Biochemist: The site is a helical surface on a putative pterin-4-alpha-carbinolamine dehydratase from Micromonosporaceae, where leucines and a tyrosine lie among acids and arginines. How does a nanobody cover the greasy parts while satisfying the charges beside them?

The target sequence is: MRALFGGRAKLDYLSDALTLLNGWTREGEQIRRTLVIDDTQHAALTERVKVVADALHLRPEISRRADHTQICVGHDSTPLTEGEVLLAARIEDAYRAVAEPGDGRPN

The starting nanobody, numbered sequentially along its chain, is: QWQLVESGGGLVQAGGSLRLSCTASGFSVSSANVGWYRQTAGNEREWVAFILVSGLPIYADSVKGRFTISRDNAKNTVYLQMNSLKPEDTAVYYCAAKLPGMGSPSWGQGTPVTVSS

Computed backbone of the complex, before any changes:
Amino acid sequence: MRALFGGRAKLDYLSDALTLLNGWTREGEQIRRTLVIDDTQHAALTERVKVVADALHLRPEISRRADHTQICVGHDSTPLTEGEVLLAARIEDAYRAVAEPGDGRPN
Amino acid sequence: QWQLVESGGGLVQAGGSLRLSCTASGFSVSSANVGWYRQTAGNEREWVAFILVSGLPIYADSVKGRFTISRDNAKNTVYLQMNSLKPEDTAVYYCAAKLPGMGSPSWGQGTPVTVSS
């Protein structure tokens, strides 16, 4: 039984970890986050995401359509790893920093 | 029936330490991704730290280097060691667990932490 660790069980827990972060979905071997933010927030988020992704040696794709920013991590040809989950967590940190631009301001 | 019980919260002075415990019943913590969250009044819960099924810890930037998540399988418990506490760490802390293939996460009742200056 344990000899099958490369089966669905390991891949399933990565998908489940994304539910603990909220807002991330899995499509094949890619994970996706879609945010409704303005152009200033988009530019700031893009800069922060590039920094954290570079530190993890990952290349997310960031696109902008109207007021939606989409961030995709992973490639269909490469299985997801815990690295992508870690990057998703770092992106959530970056988003929080951008979405709350007034330091010390309560929500 | 699955349950999580948090404990270890309380009042502590800034710079101090607390260790929170999250003890599971009905499932093994080694089979779940387990996370700690915190919530202040009027705000959404924010994630703090996760420990994945593999044992990999992941921390929010706000706590990295100060908090440590760990798992004791024999006691079926996940810990959050909180060091160098700051007043902004004041919150109700919740643990949550998600097993692969299961529905919604299971949540604990929360344990309040107050850090006085």
């Amino acid at each position: 039984m344990r000899a099958l660790f490369g089966g669905r069980a390991k891949l399933d827990y990565l998908s489940d970890a994304l539910t603990l972060l909220n807002g991330w979905t899995r499509e094949g071997e890619q994970i996706r986050r879609t945010l409704v933010i303005d152009d200033t927030q988009h530019a700031a988020l893009t800069e922060r995401v590039k920094v954290v992704a570079d530190a993890l040696h990952l290349r997310p794709e960031i696109s902008r359509r109207a007021d939606h920013t989409q961030i995709c991590v992973g490639h269909d040809s490469t299985p997801l790893t815990e690295g992508e989950v870690l990057l998703a967590a770092r992106i959530e940190d970056a988003y929080r920093a951008v979405a709350e631009p007034g330091d010390g301001r309560p929500n | 029936q699955w349950q999580l019980v948090e404990s270890g919260g309380g009042l502590v002075q800034a710079g101090g330490s607390l260790r929170l415990s999250c003890t599971a019943s009905g499932f093994s913590v080694s089979s779940a991704n387990v996370g700690w969250y915190r919530q202040t009044a009027g705000n959404e819960r924010e994630w703090v730290a996760f420990i994945l099924v593999s044992g990999l810890p992941i921390y929010a930037d706000s706590v990295k280097g100060r908090f440590t998540i760990s798992r004791d399988n024999a006691k079926n418990t996940v810990y959050l060691q909180m060091n160098s506490l700051k007043p902004e760490d004041t919150a109700v802390y919740y643990c949550a667990a998600k097993l692969p293939g299961m529905g919604s996460p299971s949540w604990g009742q929360g344990t309040p932490v107050t850090v006085s200056s």

Structural biologist: Every structure here is computed, and every verdict on binding comes from those models rather than from measurement. Each step changes the incumbent, the best design so far, and is compared with it.

Biochemist: In the binder's CDR1, N33 hydrogen-bonds to the backbone of target Y13 and rests against target A17. Tell me what N33I does to affinity.

Structural biologist: It lowers predicted affinity sharply, leaving no reliable placement for the binder. Isoleucine's side chain cannot make that hydrogen bond, which probably contributes.

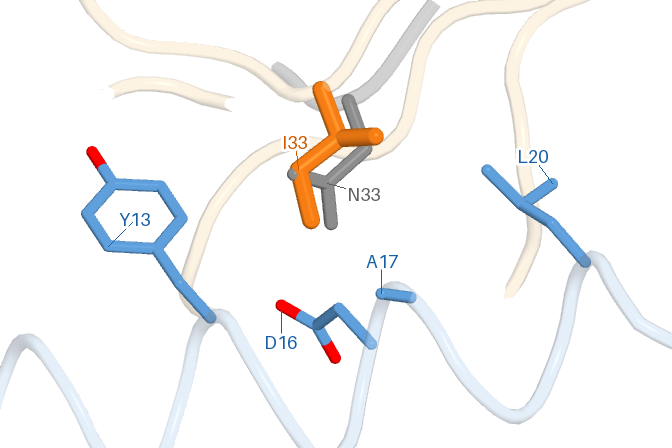
N33I beside target Y13, D16, A17 and L20, with the old side chain gray, the new one orange and target residues blue. These views use one predicted model apiece and draw its polar contacts as dashes; a bond that most other predictions lack is treated as absent in the text.

Biochemist: V53 in CDR2 lies against target Y13. If the binder carried V53P, would binding get stronger?

Structural biologist: No, it is predicted to weaken, and the docking becomes uncertain. Proline restricts the backbone and may bend the loop away from the tyrosine.

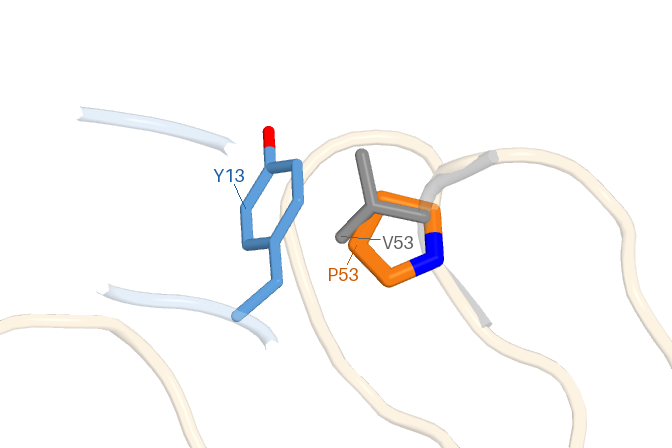
V53P beside target Y13.

Biochemist: L56, also in CDR2, touches target E82. Is binding preserved in L56K?

Structural biologist: No, predicted binding is reduced, with no dependable model of the complex. Lysine near glutamate suggests a salt bridge, but an exposed ion pair may not repay the loss of leucine's fit.

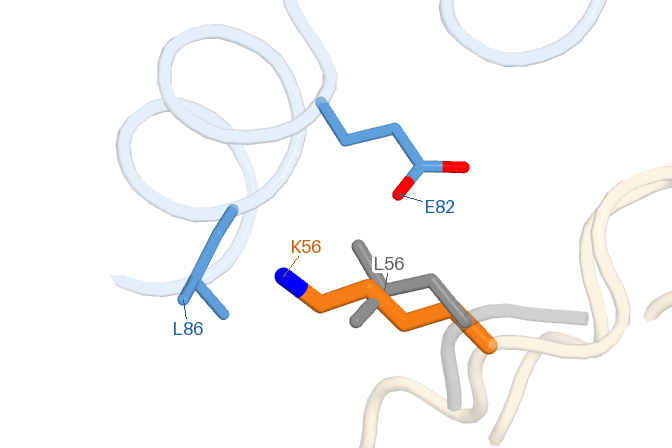
L56K beside target E82 and L86.

Biochemist: In CDR2, S54 hydrogen-bonds to target E82 and I58 meets target L86. In CDR3, K98 pairs with target D16 and lies along target L20. Is S54G/I58E/K98F a gain or a loss?

Structural biologist: Seemingly a large loss in predicted binding, and the new contacts cannot be trusted. The swaps remove a hydroxyl, charge a hydrophobic contact and abolish a salt bridge, so any of them could be responsible.

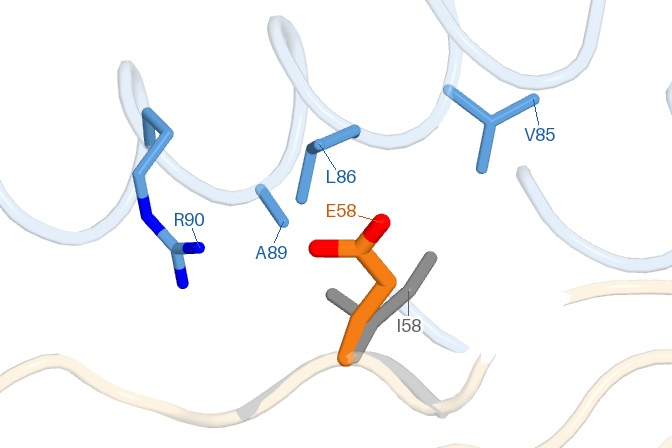
I58E, overlaid on the earlier pose, with target V85, L86, A89 and R90.

Biochemist: L52 in CDR2 sits against target Y13 and E82. How does L52E alter recognition?

Structural biologist: Predicted recognition worsens greatly, and no convincing arrangement emerges. A carboxylate here would probably have to shed water while facing another acid.

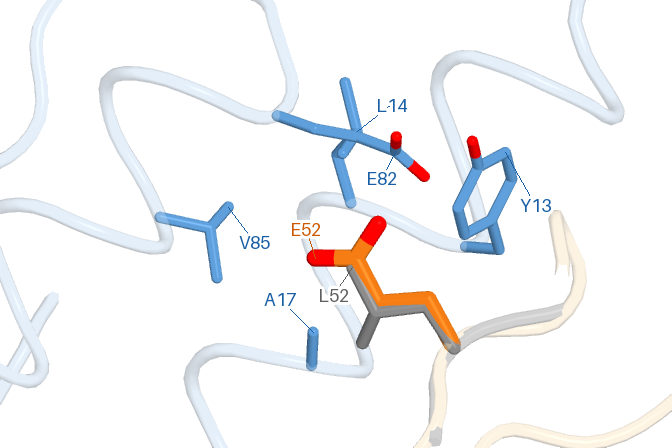
L52E, overlaid on the earlier pose, with target Y13, L14, A17, E82 and V85.

Biochemist: Back to S54 and its hydrogen bond with target E82. What does S54M alone do to affinity?

Structural biologist: It lowers computed affinity steeply, and the binder's position is unresolved. Methionine is larger and lacks the hydroxyl, so crowding and the missing bond are both plausible causes.

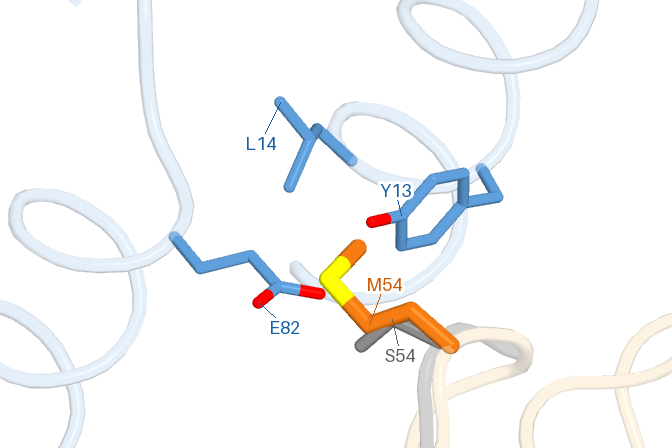
S54M, overlaid on the earlier pose, with target Y13, L14 and E82.

Biochemist: L99 in CDR3 only grazes target D16. Would L99R strengthen binding?

Structural biologist: No, predicted binding stays about the same, so the starting design remains the incumbent. Arginine also just brushes that aspartate, without a salt bridge. Binder S54 picks up a contact with target Y13, to no evident benefit.

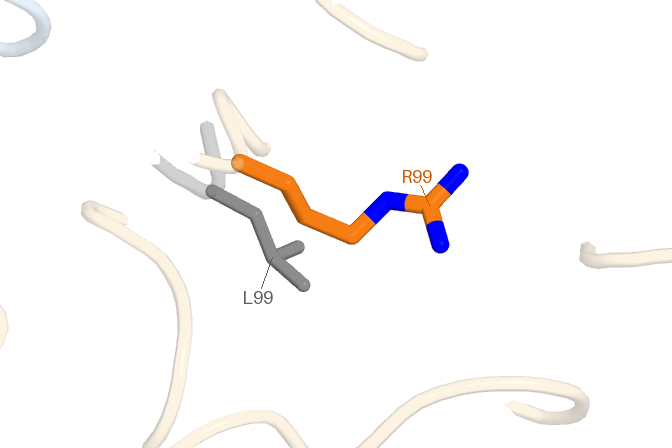
L99R, with no target residue near enough to be drawn.

Biochemist: Is binding preserved with L99H, which replaces that same leucine at the fringe of target D16?

Structural biologist: Preserved and improved in the prediction, making L99H the incumbent. Histidine itself hardly reaches the aspartate. Over in the framework, W47 gains a backbone hydrogen bond to target R96, while binder E46 loses its salt bridge to that arginine. The local contacts don't explain the gain.

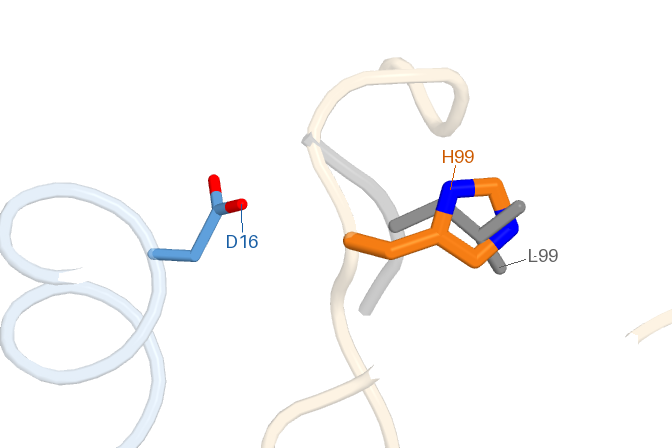
L99H beside target D16.

Biochemist: With H99 only skimming target D16, is H99Q a gain or a loss?

Structural biologist: A predicted loss, so histidine stays. Glutamine makes the same marginal contact, leaving the reason unclear.

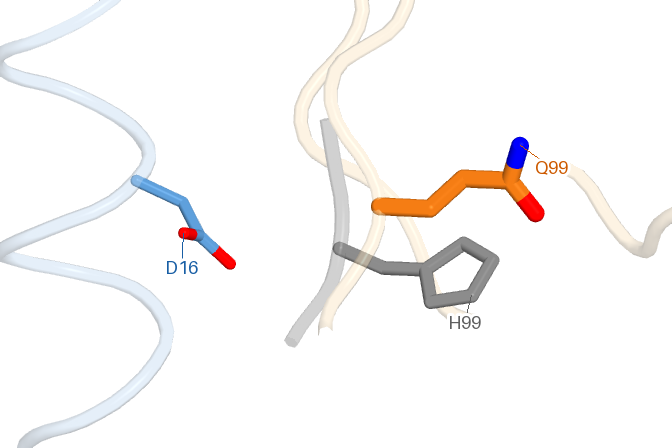
H99Q beside target D16.

Biochemist: F50 in CDR2 covers target L20 and L21. In CDR3, H99 grazes target D16 and G103 has no steady partner. How does F50Q/H99Q/G103P alter recognition?

Structural biologist: Modelled recognition improves, and all three swaps enter the incumbent. Q50 hydrogen-bonds to the backbone of target A17 and nestles against target A17 and L20. Q99 remains marginal, and P103 has no lasting contact. Binder L52, S54 and K98 gain contacts with target A17, Y13 and T19 respectively, while W47 loses its bond to target R96.

The amide at position 50 may seat the binder better, and proline may stiffen CDR3, but neither swap is isolated. Since H99Q alone is unfavorable, the benefit probably comes from the others or from the combination.

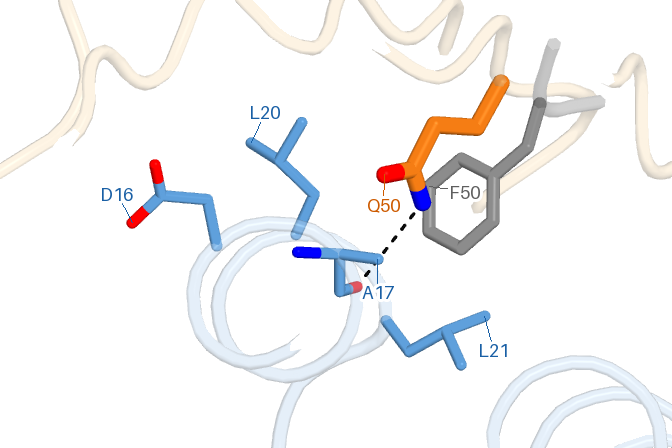
F50Q beside target D16, A17, L20 and L21.

Biochemist: In this incumbent, P100 of CDR3 leans on target L11. Tell me what P100S does to affinity.

Structural biologist: It raises predicted affinity, and the swap is carried forward. S100 hydrogen-bonds to target D16 through both backbone and side chain. Proline has neither a backbone NH nor a hydroxyl, so serine likely helps by offering the carboxylate those donors.

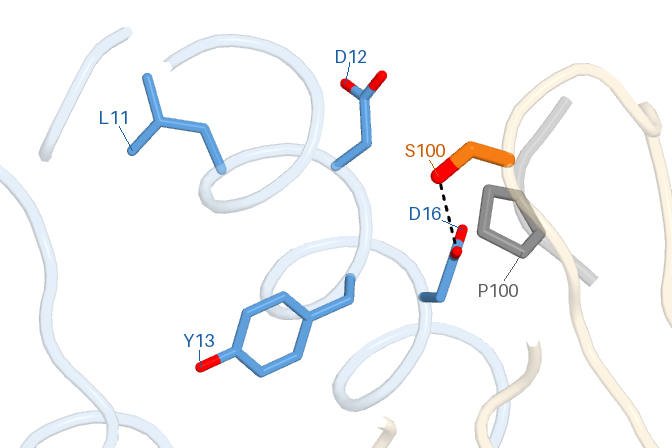
P100S beside target L11, D12, Y13 and D16.

Biochemist: P57 in CDR2 makes no consistent contact with the target. Would binding get stronger with P57T?

Structural biologist: No, it is expected to stay about the same, and proline is kept. Threonine finds no steady partner either, which may explain the tolerance, although binder L52 loses touch with target E82.

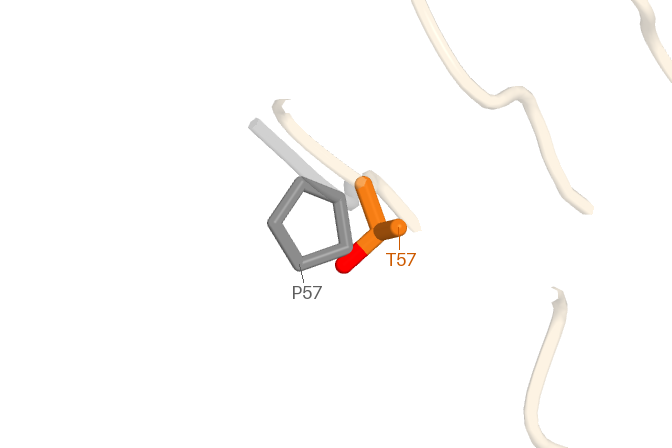
P57T, with no target residue near enough to be drawn.

Biochemist: Binder Q50 bonds to target A17 and touches target L20, V53 meets target Y13, and S100 grips target D16. Is binding preserved in Q50F/V53P/S100P?

Structural biologist: No, predicted binding is greatly reduced. F50 lies against target L21 and V85, P53 still meets target Y13, and P100 scarcely reaches target D16. Binder L52 loses target A17, and S54 loses target Y13. Giving up the hydrogen bonds at positions 50 and 100 probably hurts, but V53P is also unfavorable alone, so the blame cannot be apportioned.

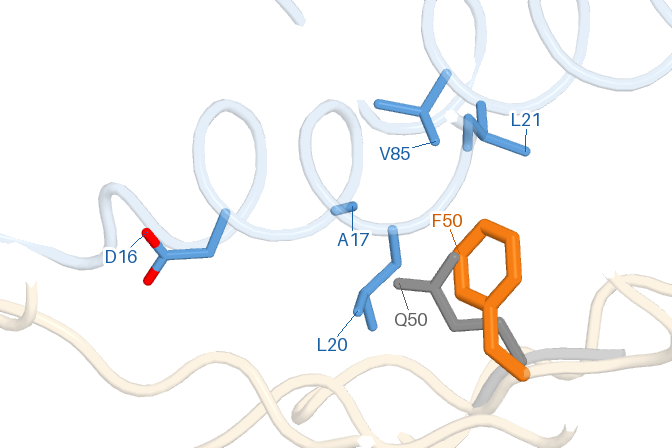
Q50F beside target D16, A17, L20, L21 and V85.

Biochemist: G35 in CDR1 is just within reach of target L20. Is G35S a gain or a loss?

Structural biologist: Seemingly a wash for predicted binding, so glycine stays. Serine settles against that leucine, but framework Y37 stops packing there and S100 loses its side-chain bond to target D16. The changes may cancel.

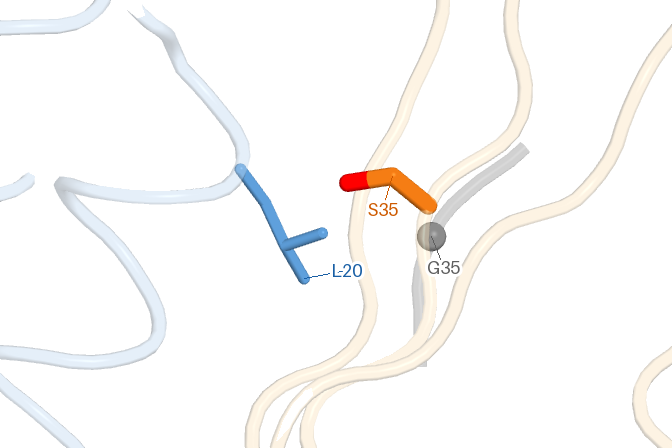
G35S beside target L20.

Biochemist: Binder L52 now touches target Y13, A17 and E82. How does L52G alter recognition?

Structural biologist: It worsens severely in the prediction, with no credible docking. Glycine would leave a gap among those residues. Together with L52E, that suggests the position needs nonpolar bulk.

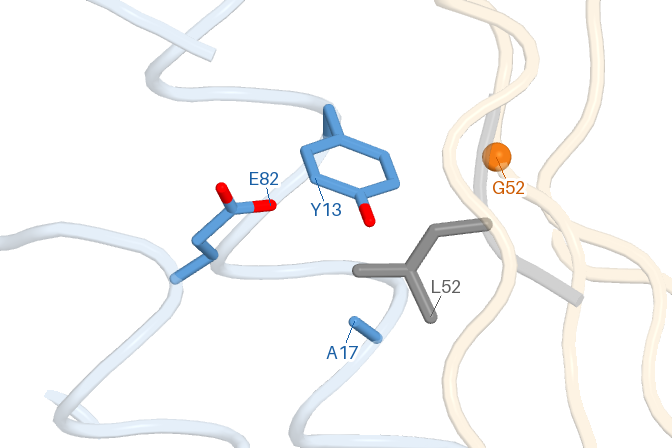
L52G beside target Y13, A17 and E82.

Biochemist: Binder I58 rests on target L86. What does I58E by itself do to affinity?

Structural biologist: It lowers computed affinity sharply, and the complex is poorly defined. Pressing a charge against leucine is probably costly. This swap could account for the S54G/I58E/K98F result, though that doesn't clear its companions.

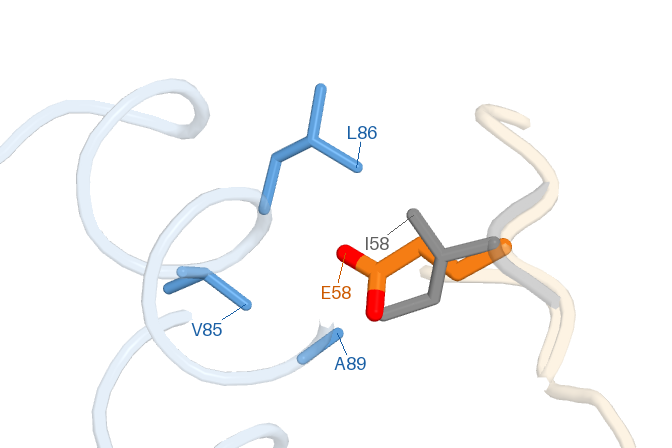
I58E, overlaid on the earlier pose, with target V85, L86 and A89.

Biochemist: Binder N33 bonds to the backbone of target Y13, S54 touches that tyrosine and bonds to target E82, and S100 bonds to target D16. Would N33D/S54D/S100T bind more strongly?

Structural biologist: No, it is predicted to bind far more weakly, with no trustworthy geometry. The new aspartates would approach an already acidic surface, so repulsion is plausible. Threonine keeps a hydroxyl but adds a methyl group, and its effect cannot be separated from theirs.

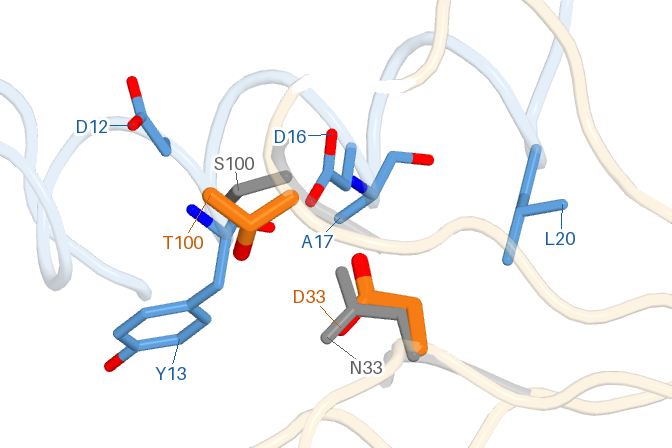
S100T and N33D, overlaid on the earlier pose, with target D12, Y13, D16, A17 and L20.

Biochemist: Binder L56 still lies against target E82. Is binding preserved in L56W?

Structural biologist: No, modelled binding is much reduced. Tryptophan touches target E82 and also L86, and framework K64 no longer sits near the like charge of target R90. Those changes look helpful, so the contacts don't explain the loss. Perhaps the large ring fits only with strain.

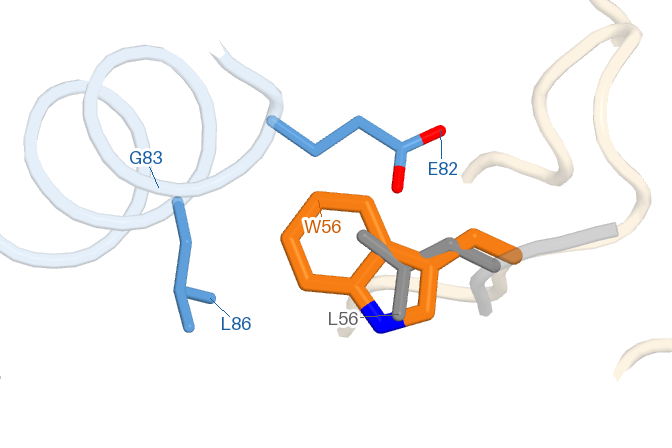
L56W beside target E82, G83 and L86.

Biochemist: Which design comes out best overall?

Structural biologist: The one carrying F50Q/L99Q/P100S/G103P relative to the start. It is predicted to bind far better, and its interface is modelled with confidence.

Its sequence is: QWQLVESGGGLVQAGGSLRLSCTASGFSVSSANVGWYRQTAGNEREWVAQILVSGLPIYADSVKGRFTISRDNAKNTVYLQMNSLKPEDTAVYYCAAKQSGMPSPSWGQGTPVTVSS

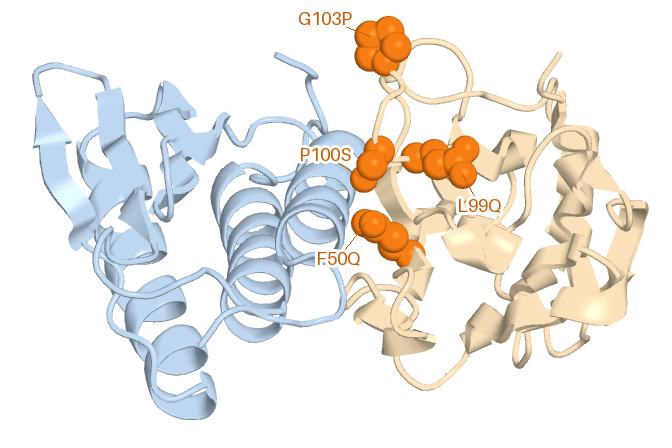
The whole final complex, with the target pale blue, the binder pale orange and the side chains changed by F50Q/L99Q/P100S/G103P as orange spheres.

Biochemist: So what does this target want from a binder?

Structural biologist: The predictions favor moderately sized aliphatic side chains in CDR2: L52 among target Y13, A17 and E82, V53 on target Y13, L56 beside target E82, and I58 on target L86. Around them, they favor neutral hydrogen-bonding groups. Binder N33 and Q50 reach the target's backbone, while S54 and S100 engage target E82 and D16. Serine at 100 improves on proline by itself, whereas Q50 is supported only in combination.

Binder K98 pairs with target D16. In the framework, Y37 and W47 cover target L20, L21 and A89, and E46 and D61 pair with target R96 and R90. None of these is varied alone, so their importance is inferred from contacts.

The predictions argue against acids at binder positions 52 and 58, and possibly at 33 and 54. They also disfavor hydrophobic replacements for N33 or S54, glycine at 52, proline at 53 or 100, and lysine or tryptophan at 56. Near this target's acids, they favor a small, well-placed hydrogen-bond donor over simply adding positive charge or bulk.